# Changes to an antibody Fv against a phage tail assembly chaperone

The surface covered by the antibody lay across several helices and adjoining loops of a tail assembly chaperone from unclassified Caudoviricetes. It combined basic and acidic side chains with nonpolar patches and exposed backbone. All structures and effects on binding described here were computational predictions, not measurements.

Target sequence: MANKRTEVAENTMDSGIGEFMVGGKPRTLKFTAAARYRLFLNIPQDEIQNYIASESFKITALSLLLYGKEYVGKTVDEVLERFEDDELMDTEMEIIVGWVRQRTINFMLKEAEEVSKMLEQVMPRATELNNTLIGSQDSISKK

Starting Fv, numbered sequentially along each chain: VH: QVQLQQSGPELEKPGASVKISCKASGYPLTFNQMNWVKQSHGKSLEWIGLINSYLDHISYNQKFRGKATLTVDKSSSTAYMDLLSLTSEDSAVYFCARFPTVLVKEDYWGSGTPVTVSS VL: DIELTQSPAIMSASPGEKVTMTCSASSSVRSIHWYQQKSGTSPKRWIYDTSNLDSGVPGRFSGSGSGNSYSLTISSVEAEDDATYYCQQSTSESSTFGSGTKVEIK

The predicted pose of the binder on its target:
């Protein structure tokens, strides 16, 4: 079961597309890079973990995935009214939001891994260059 | 950080027009509704209208239709308000403001642009 | 169009007093917001969605209400609370501000 999550990440057919029930009817939802950007718009870096777990994140994610760009400027009250009109069930919301959370976390972990790999490649080269400079100038044995 | 930088004070004669600017920095204006608010000396706040630069949508308070015109230059992230046919009743401080939405949860206001109309 | 009427227009209070101001809507609304404005400054959102304090707002402030009737209470006023308070109703299509309540701290 844990390997299933790892397999999905490695074997990525993760197109950002999922099928969900919305008001008891099947819907295909897309969690694009643009939606991810908007989901974190103006969220301070040090508040991201708290935000991902919050009710604010849930409402924003559902609004973007279900209603798209025409809801960019809507208030929370307007979105909640739309949820009621669409008869969106709590269980349906939690499934969609859970999927968004998992994709967001996976994306963040993948980016951190890529930066770490880049830093590892640069660090040996920076050390090598520093040793060359020391060797061609005065012998500075420390540093 | 997000800032709304408004143009400076205006002194005008009756019958003139004025154009007030509001430059947004710290995030793209294309994700922003820009509201405009009038405050006459010693009086309450009056909402003038809003422009949604992403949906190309404008909504005016009925009182200000024909008085105010709202526009946006997306390339410079600057919102504008034109006030037409100025009278002494238009003397006020004019604010641009970003009211919270689902996407942008924080409240932002410009420092205000004083407009004085005197004969 | 929704009209918001605030009462009282002006009030005086001494430090430590409890003050309450009201905001009445001409038709039922889902929630309202409160703004604080000090002389010579821009308004600042103070309470949102009826009862939630904005960041940095002292705990002596509270908001309540529903439907047509809303209130802002300061449990024990301080000198820094000297300001005008506005209620607001806002949608993606329009916004309305109340008439304002000026609080003068003696």
């Amino acid at each position: 079961m844990a390997n299933k999550r790892t397999e999905v990440a490695e074997n990525t057919m993760d197109s950002g597309i999922g099928e969900f029930m919305v008001g008891g009817k099947p819907r295909t939802l897309k969690f694009t890079a643009a939606a991810r950007y908007r989901l974190f718009l103006n969220i301070p870096q040090d508040e991201i973990q708290n935000y991902i777990a919050s009710e604010s994140f849930k409402i924003t994610a559902l609004s973007l995935l279900l209603y798209g760009k025409e809801y960019v400027g809507k208030t929370v009250d307007e979105v909640l009214e739309r949820f009621e009109d669409d008869e969106l069930m709590d269980t349906e919301m939690e499934i969609i939001v859970g999927w968004v959370r998992q994709r967001t976390i996976n994306f963040m972990l993948k980016e951190a891994e890529e930066v770490s790999k880049m830093l590892e490649q640069v660090m040996p080269r920076a050390t090598e260059l520093n040793n060359t400079l020391i060797g061609s100038q005065d012998s500075i044995s420390k540093k | 950080q997000v800032q709304l930088q408004q143009s400076g004070p205006e002194l005008e004669k009756p019958g003139a027009s004025v154009k007030i600017s509001c430059k947004a920095s710290g995030y793209p204006l294309t994700f922003n509704q820009m509201n405009w608010v009038k405050q006459s000396h010693g009086k309450s706040l009056e909402w003038i209208g809003l422009i949604n630069s992403y949906l190309d949508h404008i909504s005016y308070n009925q009182k200000f239709r024909g008085k105010a015109t709202l526009t946006v230059d997306k390339s410079s992230s600057t919102a504008y308000m034109d006030l037409l046919s100025l009278t002494s009743e238009d003397s006020a401080v004019y604010f641009c403001a970003r009211f919270p939405t689902v996407l942008v949860k924080e409240d932002y206001w410009g420092s205000g642009t004083p407009v004085t109309v005197s004969s | 169009d929704i009209e918001l009427t605030q009462s009282p227009a002006i009030m005086s209070a001494s430090p430590g007093e409890k003050v309450t101001m009201t905001c009445s809507a001409s038709s039922s609304v889902r929630s309202i917001h409160w703004y604080q404005q000090k002389s010579g400054t821009s308004p600042k959102r103070w309470i949102y969605d009826t009862s939630n304090l904005d960041s940095g707002v002292p705990g002596r402030f509270s908001g309540s209400g529903s439907g047509n009737s809303y209130s802002l209470t300061i449990s024990s006023v301080e000198a820094e609370d000297d300001a005008t308070y506005y209620c607001q109703q806002s949608t993606s299509e329009s916004s309305t501000f109340g008439s304002g309540t000026k609080v003068e701290i003696k």

In the starting model, heavy-chain Val102 in CDR-H3 sat among target Ile59, Thr60, Val76 and Val79. The other heavy-chain loops reached target Arg38, Lys69, Val72 and Gly73, while the light chain met Lys74 and the acidic Asp77, Glu78 and Glu84.

## 1. Heavy-chain Leu55Ala and Thr101Ile

Leu55 in CDR-H2 grazed target Lys69 and Glu70, and Thr101 in CDR-H3 rested on target Gly73. Changing both was predicted to weaken binding. Ile101 extended its packing to target Lys74, but Ala55 made no lasting contact and heavy-chain Tyr54 left target Lys69. The CDR-H2 losses may have outweighed the gain.

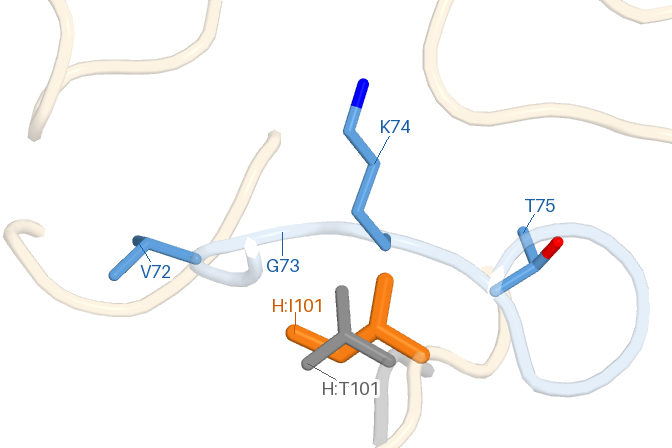
Heavy-chain Thr101Ile near target Gly73 and Lys74, with the old side chain gray, the new one orange and target residues blue. Dashes in these pictures mark polar contacts in a single prediction; the text counts only contacts that most of the models share.

## 2. Light-chain Ser92Leu

Ser92 in CDR-L3 hydrogen-bonded to target Lys74 and Glu78, engaging the latter through its backbone as well. With leucine there, the candidate came out far behind in the prediction and could not be placed reliably on the target. A larger side chain lacking a hydroxyl probably suited this polar site poorly.

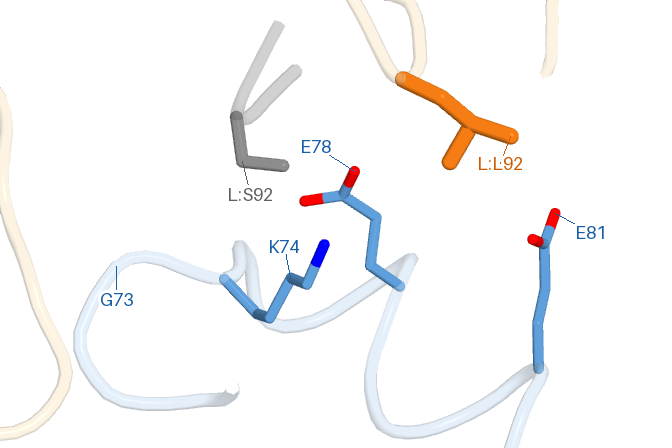
Light-chain Ser92Leu laid onto the earlier pose, near target Lys74 and Glu78.

## 3. Heavy-chain Leu55Tyr and light-chain Ser92Asp

Tyrosine replaced the leucine bordering target Lys69 and Glu70, and aspartate the serine bonded to Lys74 and Glu78. Binding was predicted to be much weaker, and no dependable arrangement emerged. Aspartate may have been repelled by target Glu78, although its effect was not isolated.

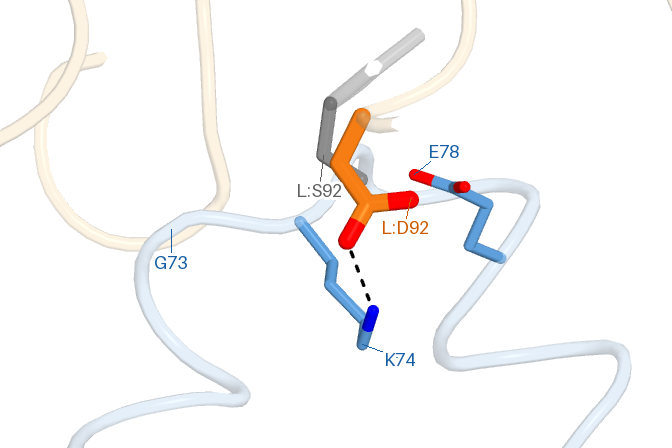
Light-chain Ser92Asp beside target Gly73, Lys74 and Glu78.

## 4. Heavy-chain Leu103Lys and light-chain Ser92Arg

Positive charges replaced CDR-H3 Leu103, which lay against target Leu64 and Val72, and Ser92, the partner of target Lys74 and Glu78. The pair was expected to hurt greatly. The complex was too uncertain to interpret, but a lysine amid nonpolar residues and the loss of serine's hydroxyl were both plausible costs.

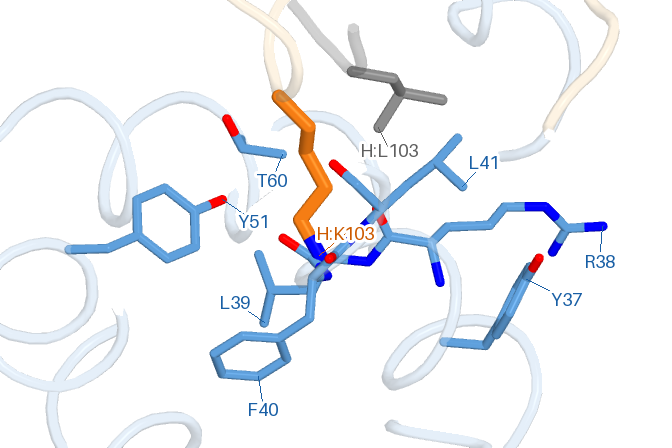
Heavy-chain Leu103Lys superimposed on the earlier pose, near target Leu41, Tyr51 and Thr60.

## 5. Light-chain Arg30Ser and Ser92His

Arg30 in CDR-L1 touched target Asp77 and formed a salt bridge with Glu84, while Ser92 held target Lys74 and Glu78. This candidate fell far behind the starting design in the prediction. Its position on the target was unresolved, perhaps because both changes disturbed polar links to the acidic patch.

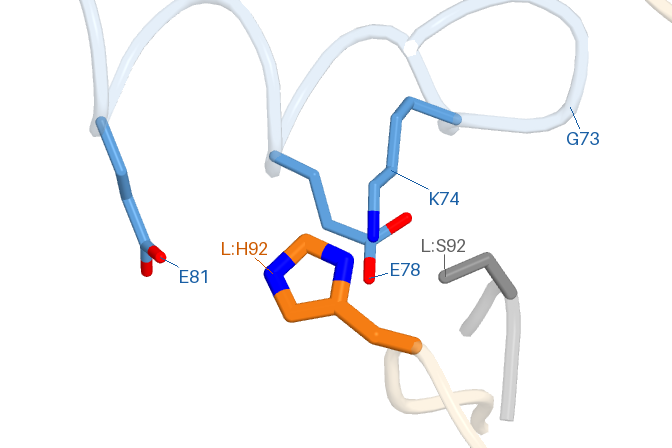
Light-chain Ser92His laid onto the earlier pose, near target Lys74, Glu78 and Glu81.

## 6. Light-chain Ser90Tyr

Ser90 in CDR-L3 only just reached target Thr75. Tyrosine was predicted to strengthen binding, and the change was carried forward. The new side chain packed against Thr75, probably filling space that serine had left open, although heavy-chain Leu103 lost contact with target Val72.

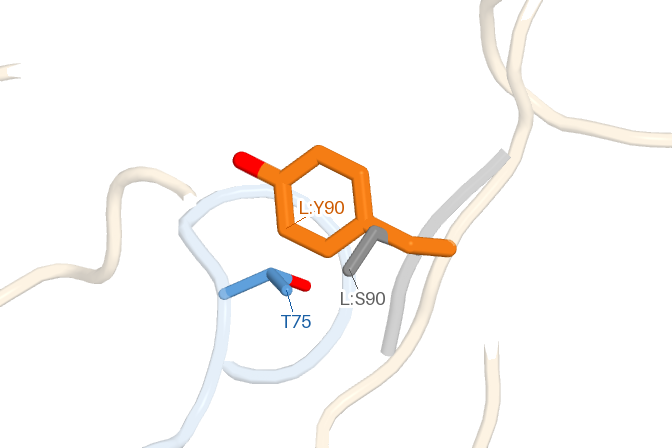
Light-chain Ser90Tyr beside target Thr75.

## 7. Heavy-chain Asn52Tyr and Pro100Ile

Asn52 in CDR-H2 hydrogen-bonded to the backbone of target Val72, and Pro100 in CDR-H3 brushed target Thr75. The candidate was predicted to bind much more weakly than the best design so far. Tyr52 lay against target Val72 and Gly73 without that bond, heavy-chain Tyr54 left Val72, and Ile100 remained peripheral. Despite new hydrogen bonds elsewhere, losing the backbone bond or proline's rigidity may have been decisive.

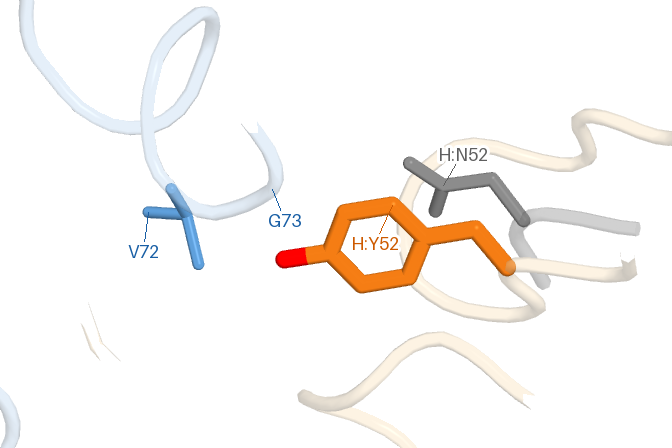
Heavy-chain Asn52Tyr beside target Val72 and Gly73.

## 8. Light-chain Thr91Tyr

Thr91 in CDR-L3 lightly touched target Thr75 and Glu78. Tyrosine here was expected to hurt substantially. It packed against Glu78 and hydrogen-bonded to target Glu81, but neighbouring light-chain Ser92 lost its side-chain bond to Glu78 and its packing on target Lys74. The ring apparently gained contacts at the expense of more valuable ones.

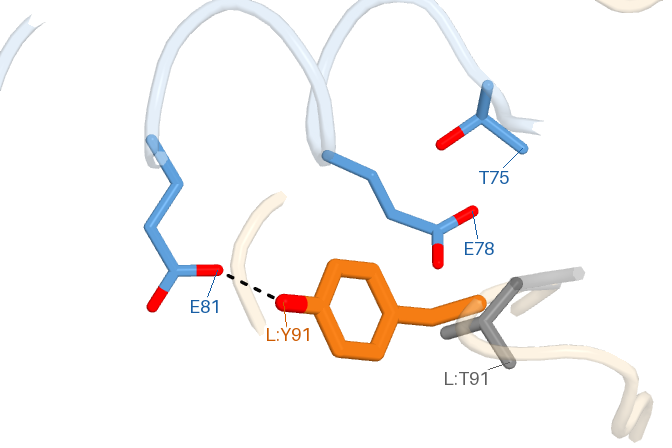
Light-chain Thr91Tyr with target Thr75, Glu78 and Glu81.

## 9. Heavy-chain Phe31Leu and light-chain Thr91Ile

In the best design so far, CDR-H1 Phe31 rested on target Leu41, and Thr91 skirted target Thr75 and Glu78. The two changes were predicted to weaken binding sharply. Ile91 packed against Glu78, whereas Leu31 had no persistent partner. Lost CDR-H1 packing or a nonpolar group beside a carboxylate could have been responsible.

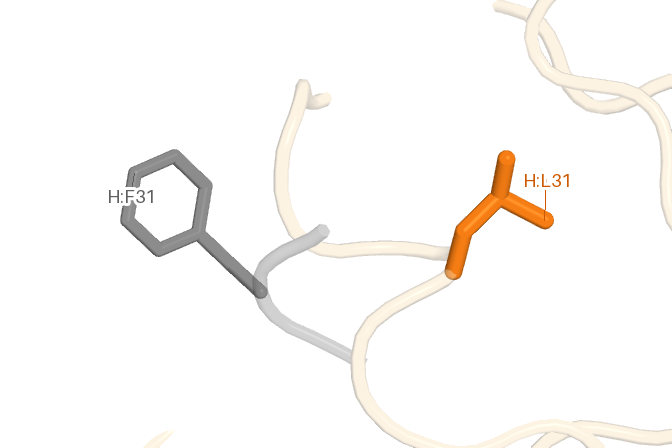
Heavy-chain Phe31Leu, with the old binder laid onto the new pose.

## 10. Light-chain Ser92Arg

Arginine replaced the serine bonded to target Lys74 and Glu78, this time as the only change. The candidate came out far behind in the prediction. Arg92 instead engaged target Glu81 and formed a salt bridge with Asp85, while the antibody lost contacts with target Arg38, Leu41 and Asp77. Accommodating the long side chain seemed to shift the whole interface.

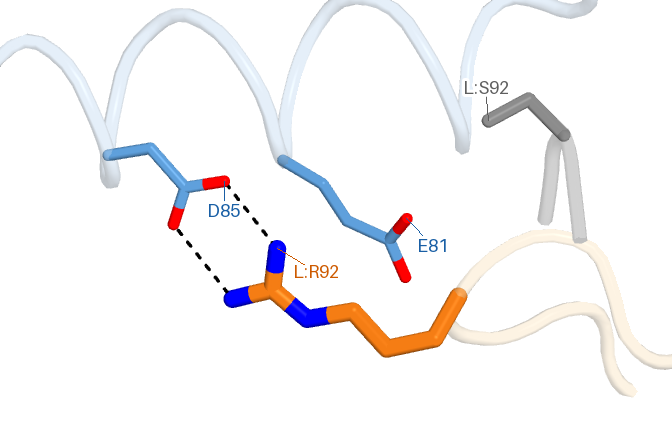
Light-chain Ser92Arg near target Glu81 and Asp85, with the old binder laid onto the new pose.

## 11. Heavy-chain Phe31Asp and Asn32Asp

Aspartates entered CDR-H1 in place of Phe31, which contacted target Leu41, and Asn32, which had no stable partner. This candidate was predicted to bind more tightly and became the best design so far. Asp31 retained the Leu41 contact and formed a salt bridge with target Arg38, against which heavy-chain Tyr54 now packed too. Asp32 merely grazed target Val72 and Gly73. Charge complementarity was a likely reason, though neither change was tested alone.

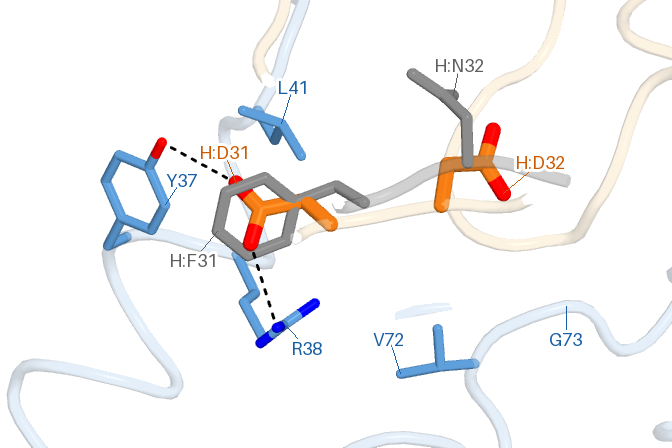
Heavy-chain Phe31Asp and Asn32Asp with target Arg38, Leu41, Val72 and Gly73.

## 12. Heavy-chain Thr101Glu and light-chain Ser31Tyr

Thr101 sat against target Gly73, and Ser31 in CDR-L1 hydrogen-bonded to target Asp77. Predicted binding was far weaker after their replacement. Glu101 added a bond to the Gly73 backbone, but Tyr31 scarcely touched Asp77. The lost serine bond, or the cost of partly burying a carboxylate, may have dominated.

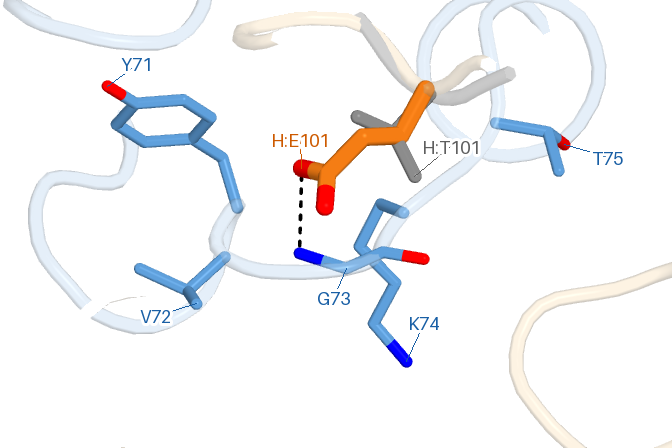
Heavy-chain Thr101Glu beside target Val72, Gly73 and Lys74.

## 13. Heavy-chain Tyr27Leu, Tyr54Glu and His57Tyr, and light-chain Arg30Lys

Tyr27 in CDR-H1 brushed target Asn42. In CDR-H2, Tyr54 hydrogen-bonded to target Arg38 and packed against it, Lys69 and Val72, while His57 made no steady contact. Arg30 rested on target Asp77. Together the changes were expected to help, and all were kept.

Glu54 formed a salt bridge with target Lys69, Leu27 packed against target Leu41, and heavy-chain Asp31 gained packing on Arg38. Lys30 preserved the Asp77 contact, and Tyr57 remained unengaged. The added charge pair and nonpolar contact plausibly contributed, but their shares could not be separated.

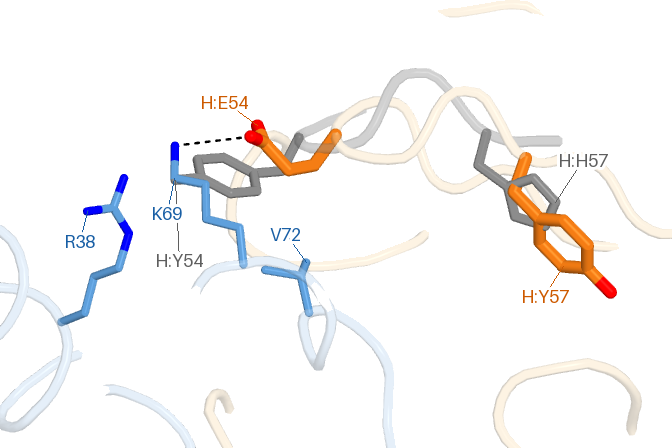
Heavy-chain Tyr54Glu and His57Tyr with target Arg38, Lys69 and Val72.

## 14. Heavy-chain Gln33Ser and Leu55His, and light-chain Lys30Ala and Ser92Tyr

Gln33 in CDR-H1 lay against target Gly73, and Leu55 bordered target Lys69, Glu70 and Val72. Lys30 met target Asp77, and Ser92 engaged target Lys74 and Glu78. The combination was predicted to weaken binding greatly and gave no trustworthy pose. Losing Ser92 may have sufficed, given the earlier single changes there.

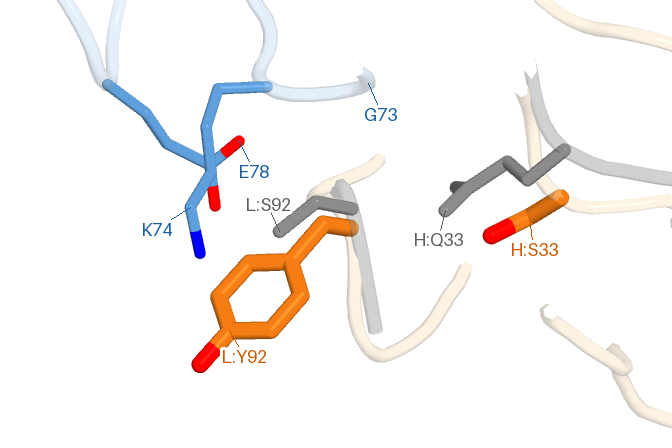
Light-chain Ser92Tyr and heavy-chain Gln33Ser with target Gly73, Lys74 and Glu78.

## 15. Heavy-chain Pro28Asn, Asp31Phe and Asp107Ser, and light-chain Asn52Lys

In CDR-H1, Pro28 grazed target Leu41 and Asp31 paired with target Arg38. Neither Asp107 in CDR-H3 nor Asn52 in CDR-L2 consistently touched the target. The candidate came out behind in the prediction. Phe31 packed against target Tyr37, Arg38 and Leu41, the other new residues found no partners, and heavy-chain Leu27 left Leu41. Aromatic packing probably did not repay the lost salt bridge.

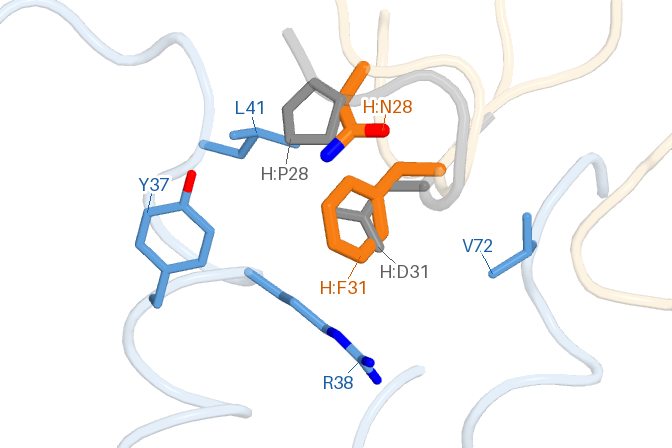
Heavy-chain Asp31Phe and Pro28Asn near target Tyr37, Arg38 and Leu41.

## 16. Heavy-chain Asp32Ser, Glu54Tyr, Leu55Tyr and Leu103Tyr

Glu54 paired with target Lys69 and packed against Val72. The others touched only lightly: Asp32 at target Val72, Leu55 around target Glu70, and Leu103 at target Leu41 and Thr60. Predicted binding was about unchanged, and the changes were not kept. Tyr103 packed broadly and hydrogen-bonded to the backbone of target Ser63, Leu64 and Gly68, while Tyr55 bonded to that of target Glu70. Ser32 stayed marginal. Losing the Lys69 salt bridge and some packing on target Arg38 and Thr60 may have cancelled these gains.

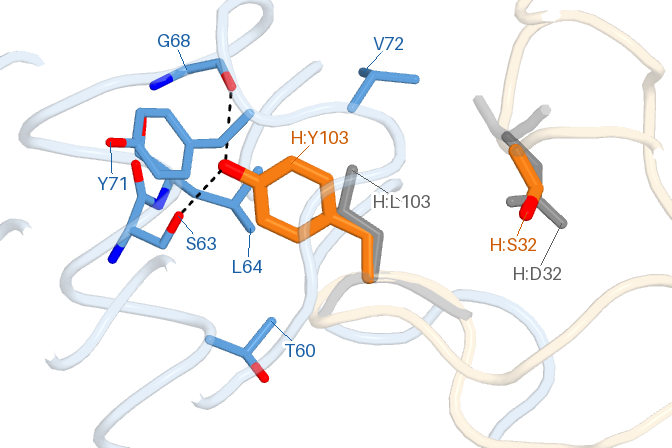
Heavy-chain Leu103Tyr and Asp32Ser with target Ser63, Leu64, Gly68 and Val72.

## The resulting design and the target's preferences

The best design overall was candidate 13, which was predicted to bind far more tightly than the start. It carried heavy-chain Tyr27Leu, Phe31Asp, Asn32Asp, Tyr54Glu and His57Tyr, with light-chain Arg30Lys and Ser90Tyr.

Final sequence: VH: QVQLQQSGPELEKPGASVKISCKASGLPLTDDQMNWVKQSHGKSLEWIGLINSELDYISYNQKFRGKATLTVDKSSSTAYMDLLSLTSEDSAVYFCARFPTVLVKEDYWGSGTPVTVSS VL: DIELTQSPAIMSASPGEKVTMTCSASSSVKSIHWYQQKSGTSPKRWIYDTSNLDSGVPGRFSGSGSGNSYSLTISSVEAEDDATYYCQQYTSESSTFGSGTKVEIK

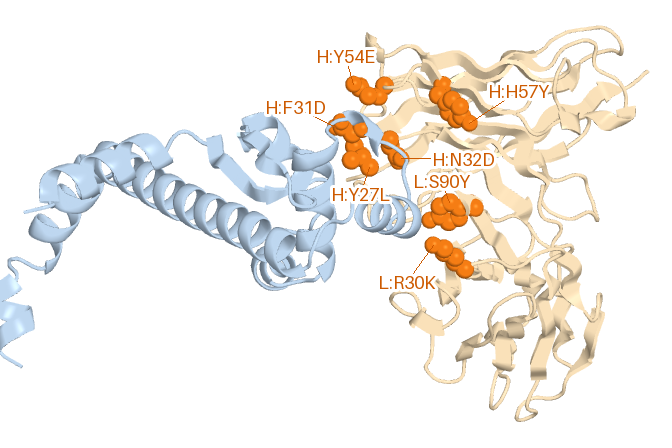
The final complex, with the target pale blue, the binder pale orange and side chains differing from the start as orange spheres.

The predictions favored a retained heavy-chain core, with Val102 against target Thr60 and Val79 and bonded to the Lys74 backbone, Lys105 bonded to target Thr60, Thr101 on target Gly73, and Asn52 bonded to the backbone of target Val72. Around it, they favored acidic residues at heavy-chain 31 and 54, facing target Arg38 and Lys69, and leucine at heavy-chain 27 against target Leu41, although these arose only in combinations.

In the light chain, they favored an aromatic ring at position 90 against target Thr75 and small hydroxyl-bearing residues at 91, 92 and possibly 31. The clearest thing to avoid was added bulk at light-chain 91 or 92, which accompanied much weaker predicted binding even when it created new contacts.